# Mutations in a nanobody against an amaranth GOS9-like protein

The target was protein GOS9-like isoform X1 from Amaranthus tricolor.

Target sequence: MASMKQGQPIVQYGPYGSQVPQNYSWKVSDSERISAVTVNHGYVVDAIGFELTKPDGSKYNVRFGKNTPNPANIPMKSGEYPTGFTGQYGYDRDRNQVGIVKIKVHTNLNPQGYGPYGLAENVDNIVPFQSPLQYGWPLVGVFGAYDETLESIGVFLREVRMDRRICFFSSEV

Starting nanobody (VHH), numbered sequentially along the chain: QVQLVESGGGLVQAGGSLRLSCAASGSIFSLLSFGWYRQAPGKQRELVAAIRSSGNTNYADSVKGRFTLSRDNAKNTVYLQMNSLKPEDTAVYYCNVLNRGRYWGQGTQVTVSS

Structure prediction before any mutation:
Amino acid sequence: MASMKQGQPIVQYGPYGSQVPQNYSWKVSDSERISAVTVNHGYVVDAIGFELTKPDGSKYNVRFGKNTPNPANIPMKSGEYPTGFTGQYGYDRDRNQVGIVKIKVHTNLNPQGYGPYGLAENVDNIVPFQSPLQYGWPLVGVFGAYDETLESIGVFLREVRMDRRICFFSSEV
Amino acid sequence: QVQLVESGGGLVQAGGSLRLSCAASGSIFSLLSFGWYRQAPGKQRELVAAIRSSGNTNYADSVKGRFTLSRDNAKNTVYLQMNSLKPEDTAVYYCNVLNRGRYWGQGTQVTVSS
Repeated sequence: MASMKQGQPIVQYGPYGSQVPQNYSWKVSDSERISAVTVNHGYVVDAIGFELTKPDGSKYNVRFGKNTPNPANIPMKSGEYPTGFTGQYGYDRDRNQVGIVKIKVHTNLNPQGYGPYGLAENVDNIVPFQSPLQYGWPLVGVFGAYDETLESIGVFLREVRMDRRICFFSSEV
Repeated sequence: QVQLVESGGGLVQAGGSLRLSCAASGSIFSLLSFGWYRQAPGKQRELVAAIRSSGNTNYADSVKGRFTLSRDNAKNTVYLQMNSLKPEDTAVYYCNVLNRGRYWGQGTQVTVSS
């Protein structure tokens, strides 16, 4: 039987953080790739963003949260893709709301993660969070809520196609 | 520290409207964010609308386009305008400080008949 073209399942986890109703949900197009991750941060996490590269090589950006000065920029190396996040959420006393106060960006090539970003200052009731950081499940989108800062983040993960990598399955379990 | 009193519920026919009020006591009202929650019999309390101290709002998908949340900092009051009401909106409605509310009031009953 000829191999059918099919999308690998997209599985969502989270959101982590505030439980206010979502106001963003975004997935990268199958024809595009995430070429950088950006994080606006200070005392807390202000925004998460992504640079996308189209098939023709042109680039554009999306951002969820406030565009504050001096964002961290995390370009993806050749073969590098984001896999998820670890971090902390808590009650931001300055804004009287729950938000993401610290975050690390994990990739297949940096499993320990870039960061952390956000100082978690003036924050009560800190709770750590971790999305699944699975080999073969690249990050393909995010969802959650933001206002003046990033309040919650969830992840959309997709398993990388394996049709040309048969030996990968035979020894891992 | 902040006491909240809900009012404005009642019996209304499907397609009708109600305006709920959440009156707050305390001097820090303008610094706070508030949510409206509802609880139907046998169900968990759910957040349906949130308004931040900035005035920005979020809504659950089930109420988007029908409910409008606003605040009046001079009167220390949050309002939920509910339009195009459906029988599935029947619940006790509660307001609370967002993500940090320590106490729940009595709520206000909303009943939508067909």

Every structure and outcome here came from a computed prediction of the interface, not from measurement.

## R100->G

Removing the side chain at position 100 of the binder's CDR3, R100->G, gave a mutant that ranked worse than the starting design. Neither could be placed reliably on the target, so no contact explained the drop. The start remained the incumbent.

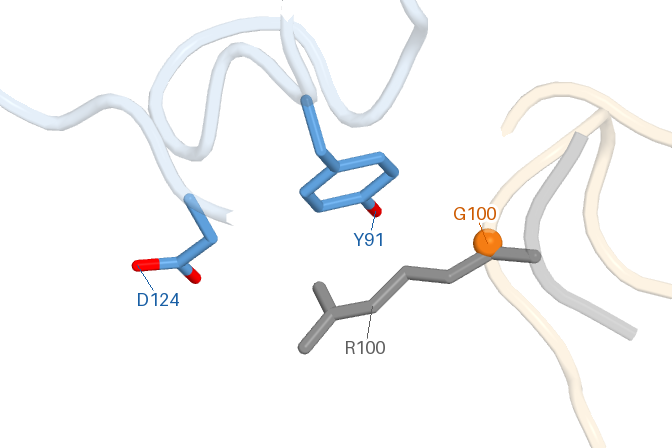
Binder mutation R100->G near target Y91 and D124, with the old side chain in gray, the new one in orange and target residues in blue. Throughout, dashed lines are the polar contacts of just the one model drawn; the text follows the consensus of the predictions, so the two can differ.

## L31->F and S33->T

The CDR1 pair L31->F and S33->T also ranked worse. Both added bulk, one as an aromatic ring and the other as a methyl branch, but the binder's position remained uncertain and their effects could not be separated.

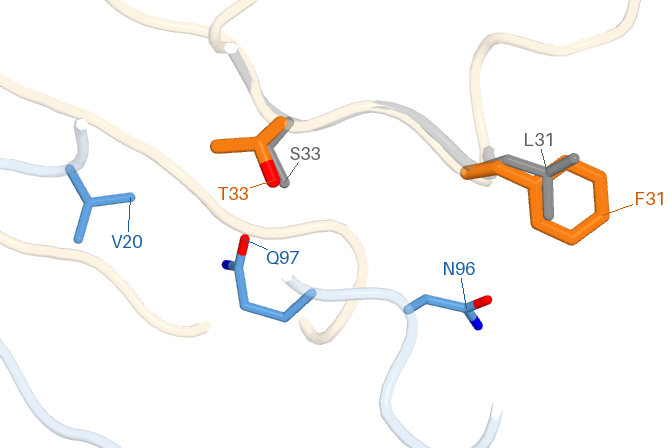
L31->F and S33->T with target V20, N96 and Q97, the old binder laid onto the new pose.

## S33->A and R100->S

With S33->A in CDR1 and R100->S in CDR3, the binder ranked worse than the start. It gave up a hydroxyl at one site and a positive charge at the other, with no dependable pose to show which mattered.

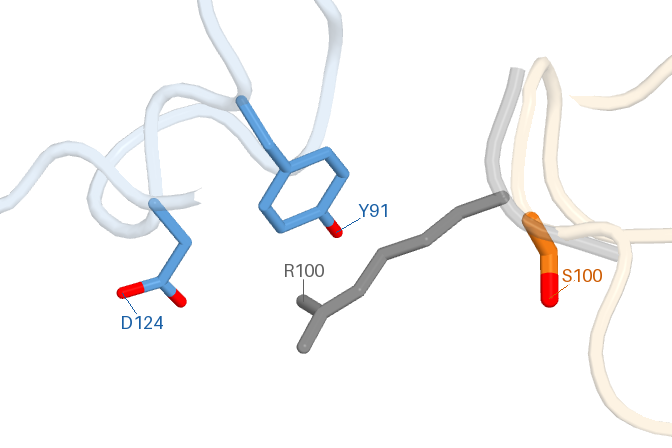
R100->S near target Y91 and D124.

## R52->Y

In CDR2, R52->Y ranked worse. A neutral aromatic side chain replaced a flexible, positive one, but the modelled complex was again too uncertain to interpret.

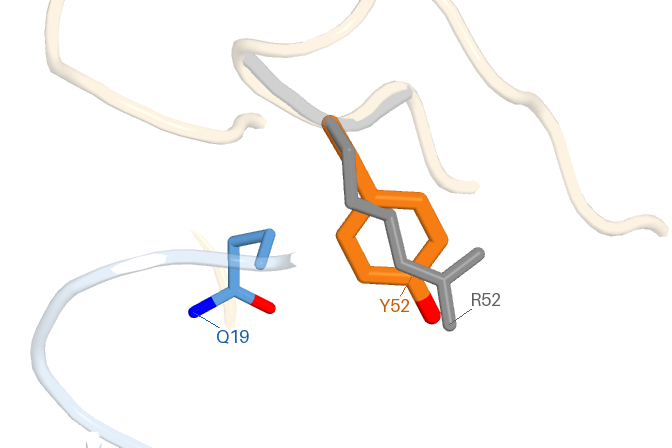
R52->Y with target Q19, the old binder laid onto the new pose.

## S54->G and L98->P

Combining S54->G in CDR2 with L98->P in CDR3 produced a worse ranking, and the start stayed in place. Glycine loosens a backbone and proline restricts it, so either could have altered a loop, though there were no trustworthy contacts to support that idea.

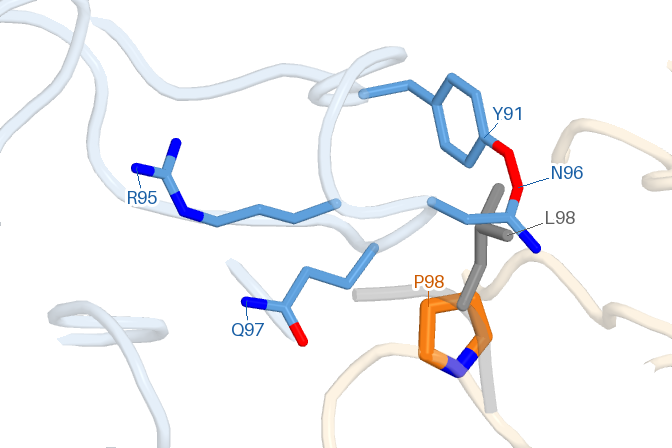
L98->P with target Y91, R95, N96 and Q97, the old binder laid onto the new pose.

## S53->R

The single CDR2 mutation S53->R ranked far better and became the incumbent. Where the serine version had no settled placement, this mutant adopted a defined pose. Its R53 formed a salt bridge with target E148, hydrogen-bonded to the backbone of target D94 and lay against target R95.

Arginine has the length and the hydrogen-bond donors to reach both of these target loops, which probably anchored CDR2. That benefit apparently outweighed having its positive charge near that of target R95.

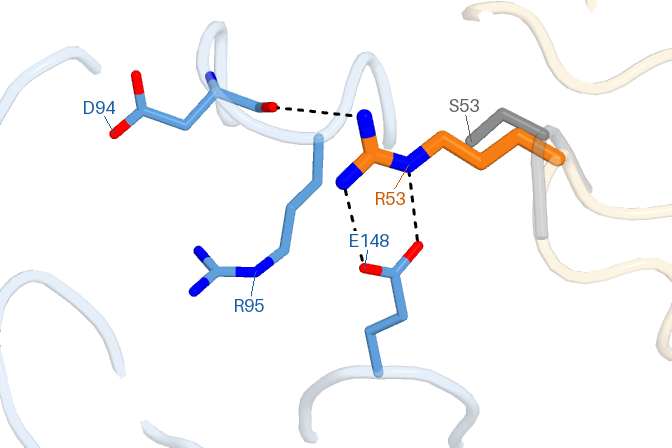
S53->R with target D94, R95 and E148.

## R52->H and R53->H

The double mutant R52->H and R53->H ranked far worse and was dropped. In the incumbent, binder R52 made salt bridges with target D147 and E151, while binder R53 paired with target E148. With histidines, the defined pose disappeared. Histidine is shorter and mostly neutral, so it probably served this acidic patch poorly, although the loss could not be divided between the two positions.

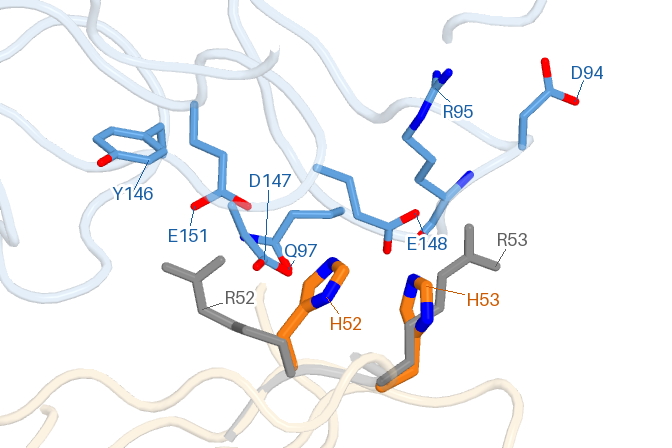
R52->H and R53->H laid onto the earlier design's pose, with target residues including R95, D147, E148 and E151.

## L31->S

L31->S in CDR1 left the ranking about the same and was not kept. Leucine and serine both hydrogen-bonded to target N96 through their backbone, which plausibly explained why exchanging a hydrophobic side chain for a small polar one mattered so little.

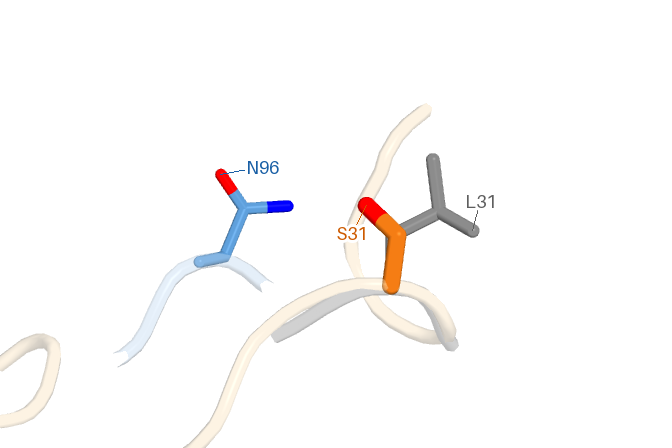
L31->S beside target N96.

## N58->S

Shortening a CDR2 side chain with N58->S ranked better, and the mutation joined R53 in the incumbent. Serine kept the hydrogen bond to the backbone of target P21 and the packing against that residue, but gave up asparagine's contact with target V20.

Elsewhere, binder A50 now met target V20 and binder N56 rested against target D147, while binder R52 lost its salt bridge to D147. The smaller residue may have let CDR2 settle into a better overall fit.

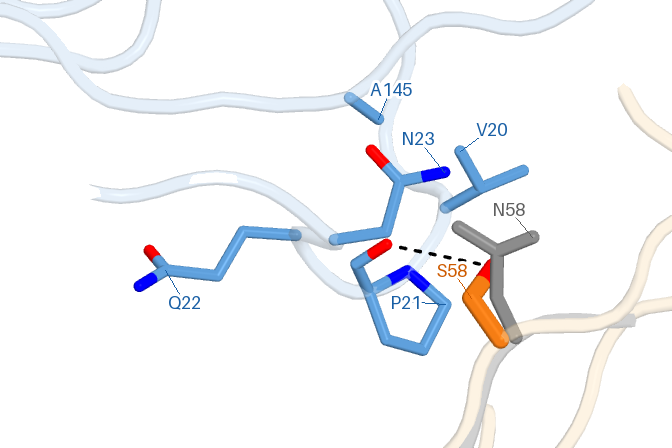
N58->S with target V20, P21, Q22, N23 and A145.

## A50->L

A50->L, also in CDR2, ranked worse than the new incumbent. Alanine had touched target V20, and leucine reached target P21 as well, but binder S58 lost its hydrogen bond to the P21 backbone. The extra hydrophobic bulk seemed to have displaced a more useful polar contact, and A50 was retained.

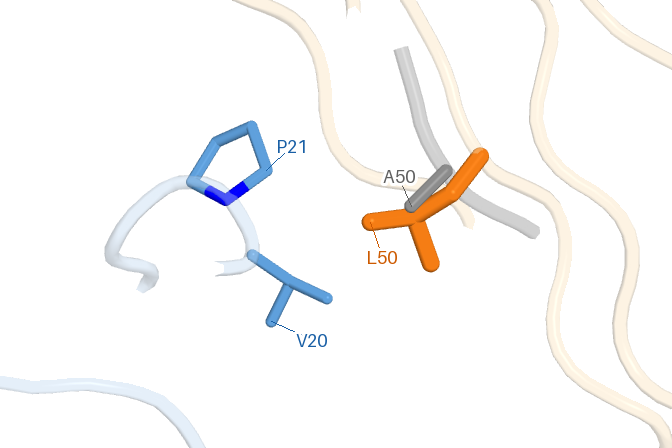
A50->L beside target V20 and P21.

## L31->K and R100->W

A worse ranking followed L31->K in CDR1 together with R100->W in CDR3. Lysine preserved the backbone hydrogen bond to target N96. Tryptophan still lay against target Y91 but could not make arginine's salt bridge with target D124, and the neighboring binder N99 lost its packing on Y91. The contact changes pointed toward the bulky ring at position 100, though the lysine was not tested alone.

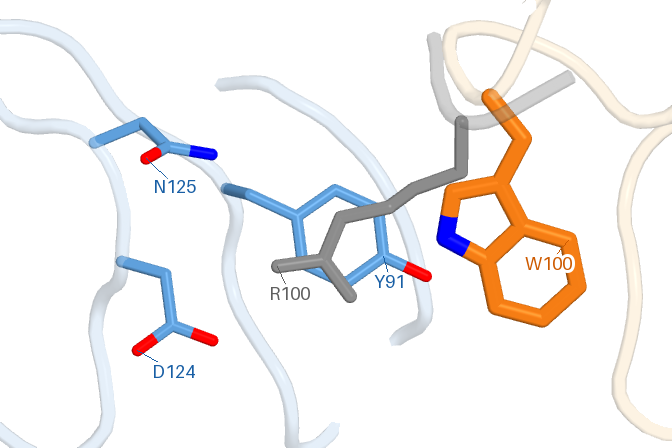
R100->W with target Y91, D124 and N125.

## R53->M and N56->R

The CDR2 mutant carrying R53->M and N56->R ranked far worse. Methionine kept the packing against target R95 but lost the salt bridge to target E148 and the hydrogen bond to the target D94 backbone. Binder L32 also lost its contact with target N96.

At binder position 56, arginine replaced a hydrogen bond to target D147 with a salt bridge and added packing on target Y146. The loop's net charge was unchanged, which suggested that the placement of a positive group mattered more than its mere presence.

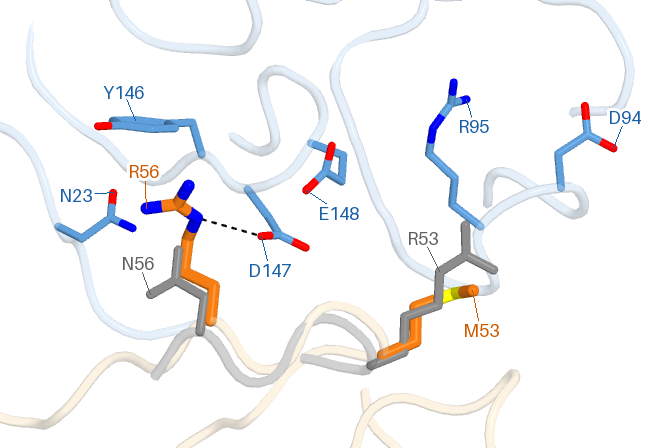
R53->M and N56->R with target N23, D94, R95, Y146, D147 and E148.

## R53->Y

On its own, R53->Y ranked far worse. Tyrosine still leaned on target R95, but it offered target E148 only a hydrogen bond in place of the salt bridge, and the bond to the target D94 backbone was gone. Removing the like charge beside R95 did not compensate. This mutant isolated position 53 and suggested that packing and a neutral donor could not substitute for arginine's charged tip.

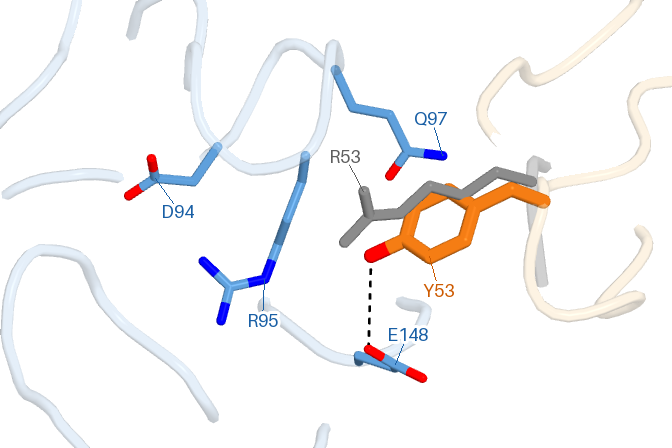
R53->Y with target D94, R95, Q97 and E148.

## R52->L and L98->V

Pairing R52->L in CDR2 with L98->V in CDR3 ranked far worse too. In the incumbent, binder R52 lay against target D147 and formed a salt bridge with target E151, while binder L98 contacted target V20. The mutant had no reliable placement. Loss of the charge pair and a shorter reach toward V20 were both plausible causes.

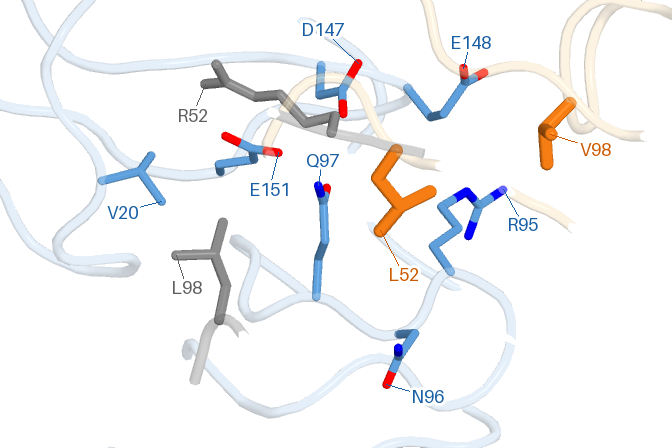
R52->L and L98->V with target residues including V20, D147 and E151.

## N56->I and L98->H

With N56->I in CDR2 and L98->H in CDR3, the ranking was again far worse, and the incumbent stood. Binder N56 had hydrogen-bonded to target D147 and binder L98 had packed against target V20, whereas the mutant's pose was unresolved. Each mutation looked chemically mismatched, putting a hydrocarbon where a donor had met an acid and a polar ring where leucine had met valine. Neither could be blamed alone.

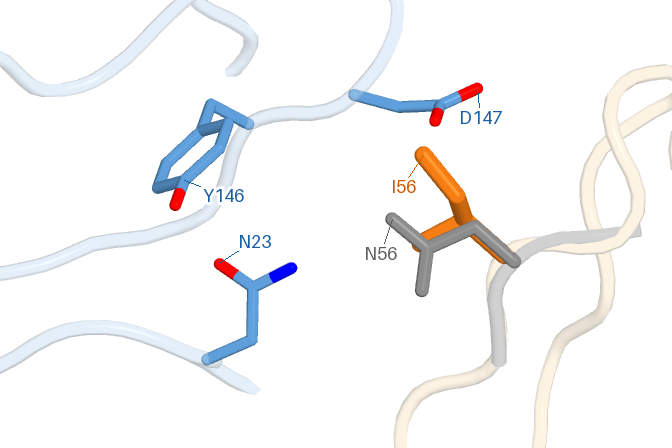
N56->I laid onto the earlier design's pose, with target N23, Y146 and D147.

## L31->P and Y59->D

L31->P in CDR1 and Y59->D in CDR2 ranked about level with the incumbent and were not carried forward. Even proline preserved the backbone hydrogen bond to target N96. Binder Y59 had only grazed target P21, and aspartate stayed similarly peripheral beside target P21 and Q22. Neither side chain appeared to contribute much to the interface.

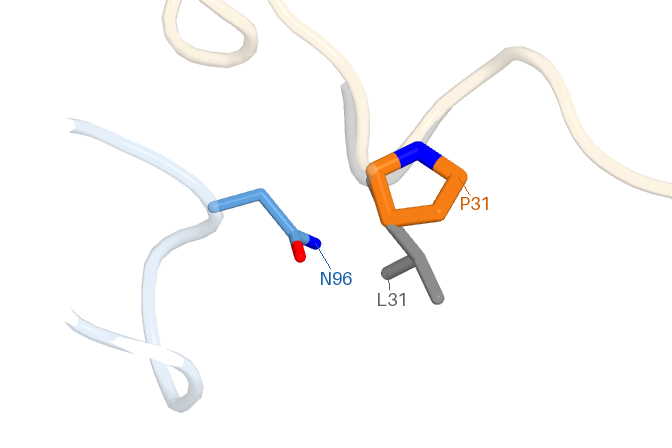
L31->P beside target N96.

## S54->T and N99->G

Together, S54->T in CDR2 and N99->G in CDR3 ranked better, and both entered the incumbent. Threonine kept serine's hydrogen bond to target D147 and added packing against target D147 and E148, as its extra methyl group might allow.

Glycine gave up asparagine's hydrogen bond to target Q97 and only brushed target Y91 and V98, where asparagine had packed. Binder R53 also lost its bond to the target D94 backbone. The new packing or a more flexible CDR3 may have outweighed these losses, but neither mutation was tested separately.

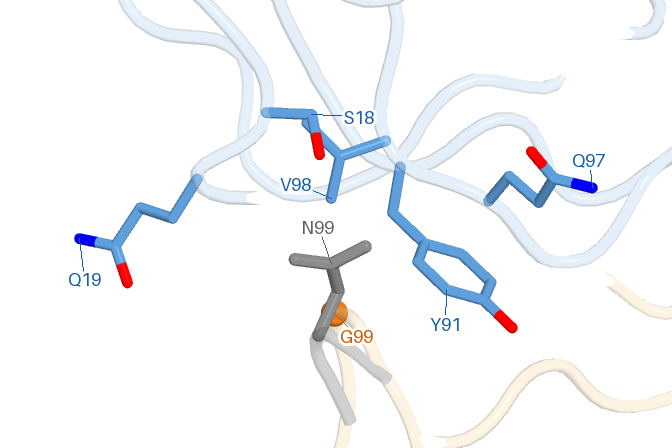
N99->G with target S18, Q19, Y91, Q97 and V98.

## S58->T and R100->P

The mutant with S58->T in CDR2 and R100->P in CDR3 ranked better and replaced the incumbent. Threonine retained the packing on target P21 and the hydrogen bond to its backbone, and also reached target N23. Binder R52 gained a contact with target V20.

Proline lost the salt bridge to target D124 but stayed against target Y91 and added target N125. That salt bridge was therefore dispensable in this combination. A compact ring may have suited the loop beside binder G99, though the gain could equally have come from the threonine.

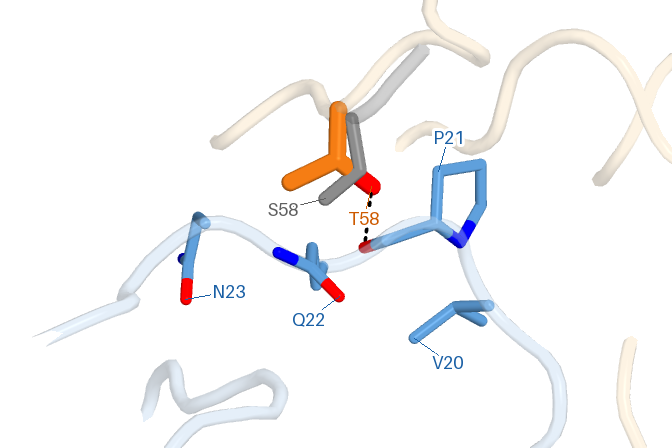
S58->T with target V20, P21, Q22 and N23.

## S53->R, S54->T, N58->T, N99->G and R100->P combined

The best design overall carried these five mutations. It ranked far better than the start, and its interface was predicted with confidence.

Final sequence: QVQLVESGGGLVQAGGSLRLSCAASGSIFSLLSFGWYRQAPGKQRELVAAIRRTGNTTYADSVKGRFTLSRDNAKNTVYLQMNSLKPEDTAVYYCNVLGPGRYWGQGTQVTVSS

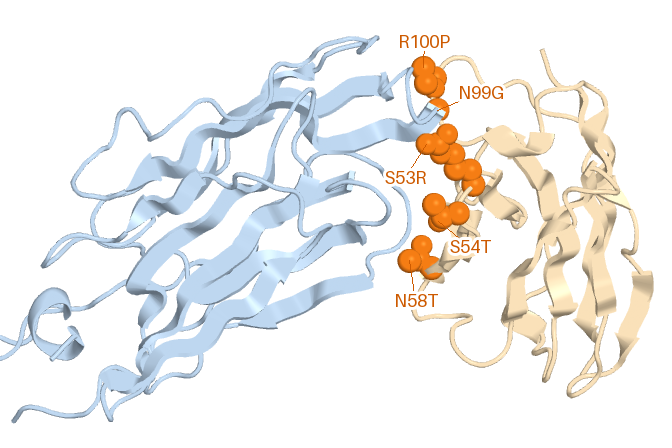
The whole final complex, with the target in pale blue, the binder in pale orange and side chains that differ from the start as orange spheres.

## What the predictions favored

Above all, the predictions favored a CDR2 matched to the target's acidic D147, E148 and E151. Binder position 53 called for arginine, paired with target E148, and single mutations both to and from arginine supported this. Binder R52 paired with target E151, and every mutant that replaced it ranked worse or far worse. Small hydrogen-bond donors, binder T54 and N56, completed the patch at target D147.

A second patch formed around target V20 and P21, contacted by the binder's hydrophobic framework residue L47, with binder A50 and L98 also on V20. Here the predictions favored alanine over leucine at position 50 and a short hydroxyl side chain at 58, bonded to the P21 backbone. Keeping L98 looked prudent, although its replacements were tested only in pairs.

In CDR3, the preferred design had G99 followed by P100, the proline lying against target Y91 and N125, but each arrived alongside a CDR2 mutation. In CDR1, binder L32 packed against target N96, while position 31 used its backbone and tolerated serine or proline.

The changes to avoid, on these predictions, were neutral replacements for either CDR2 arginine and added bulk at position 50. Paired mutants also cast doubt on isoleucine or arginine at 56 and tryptophan at 100.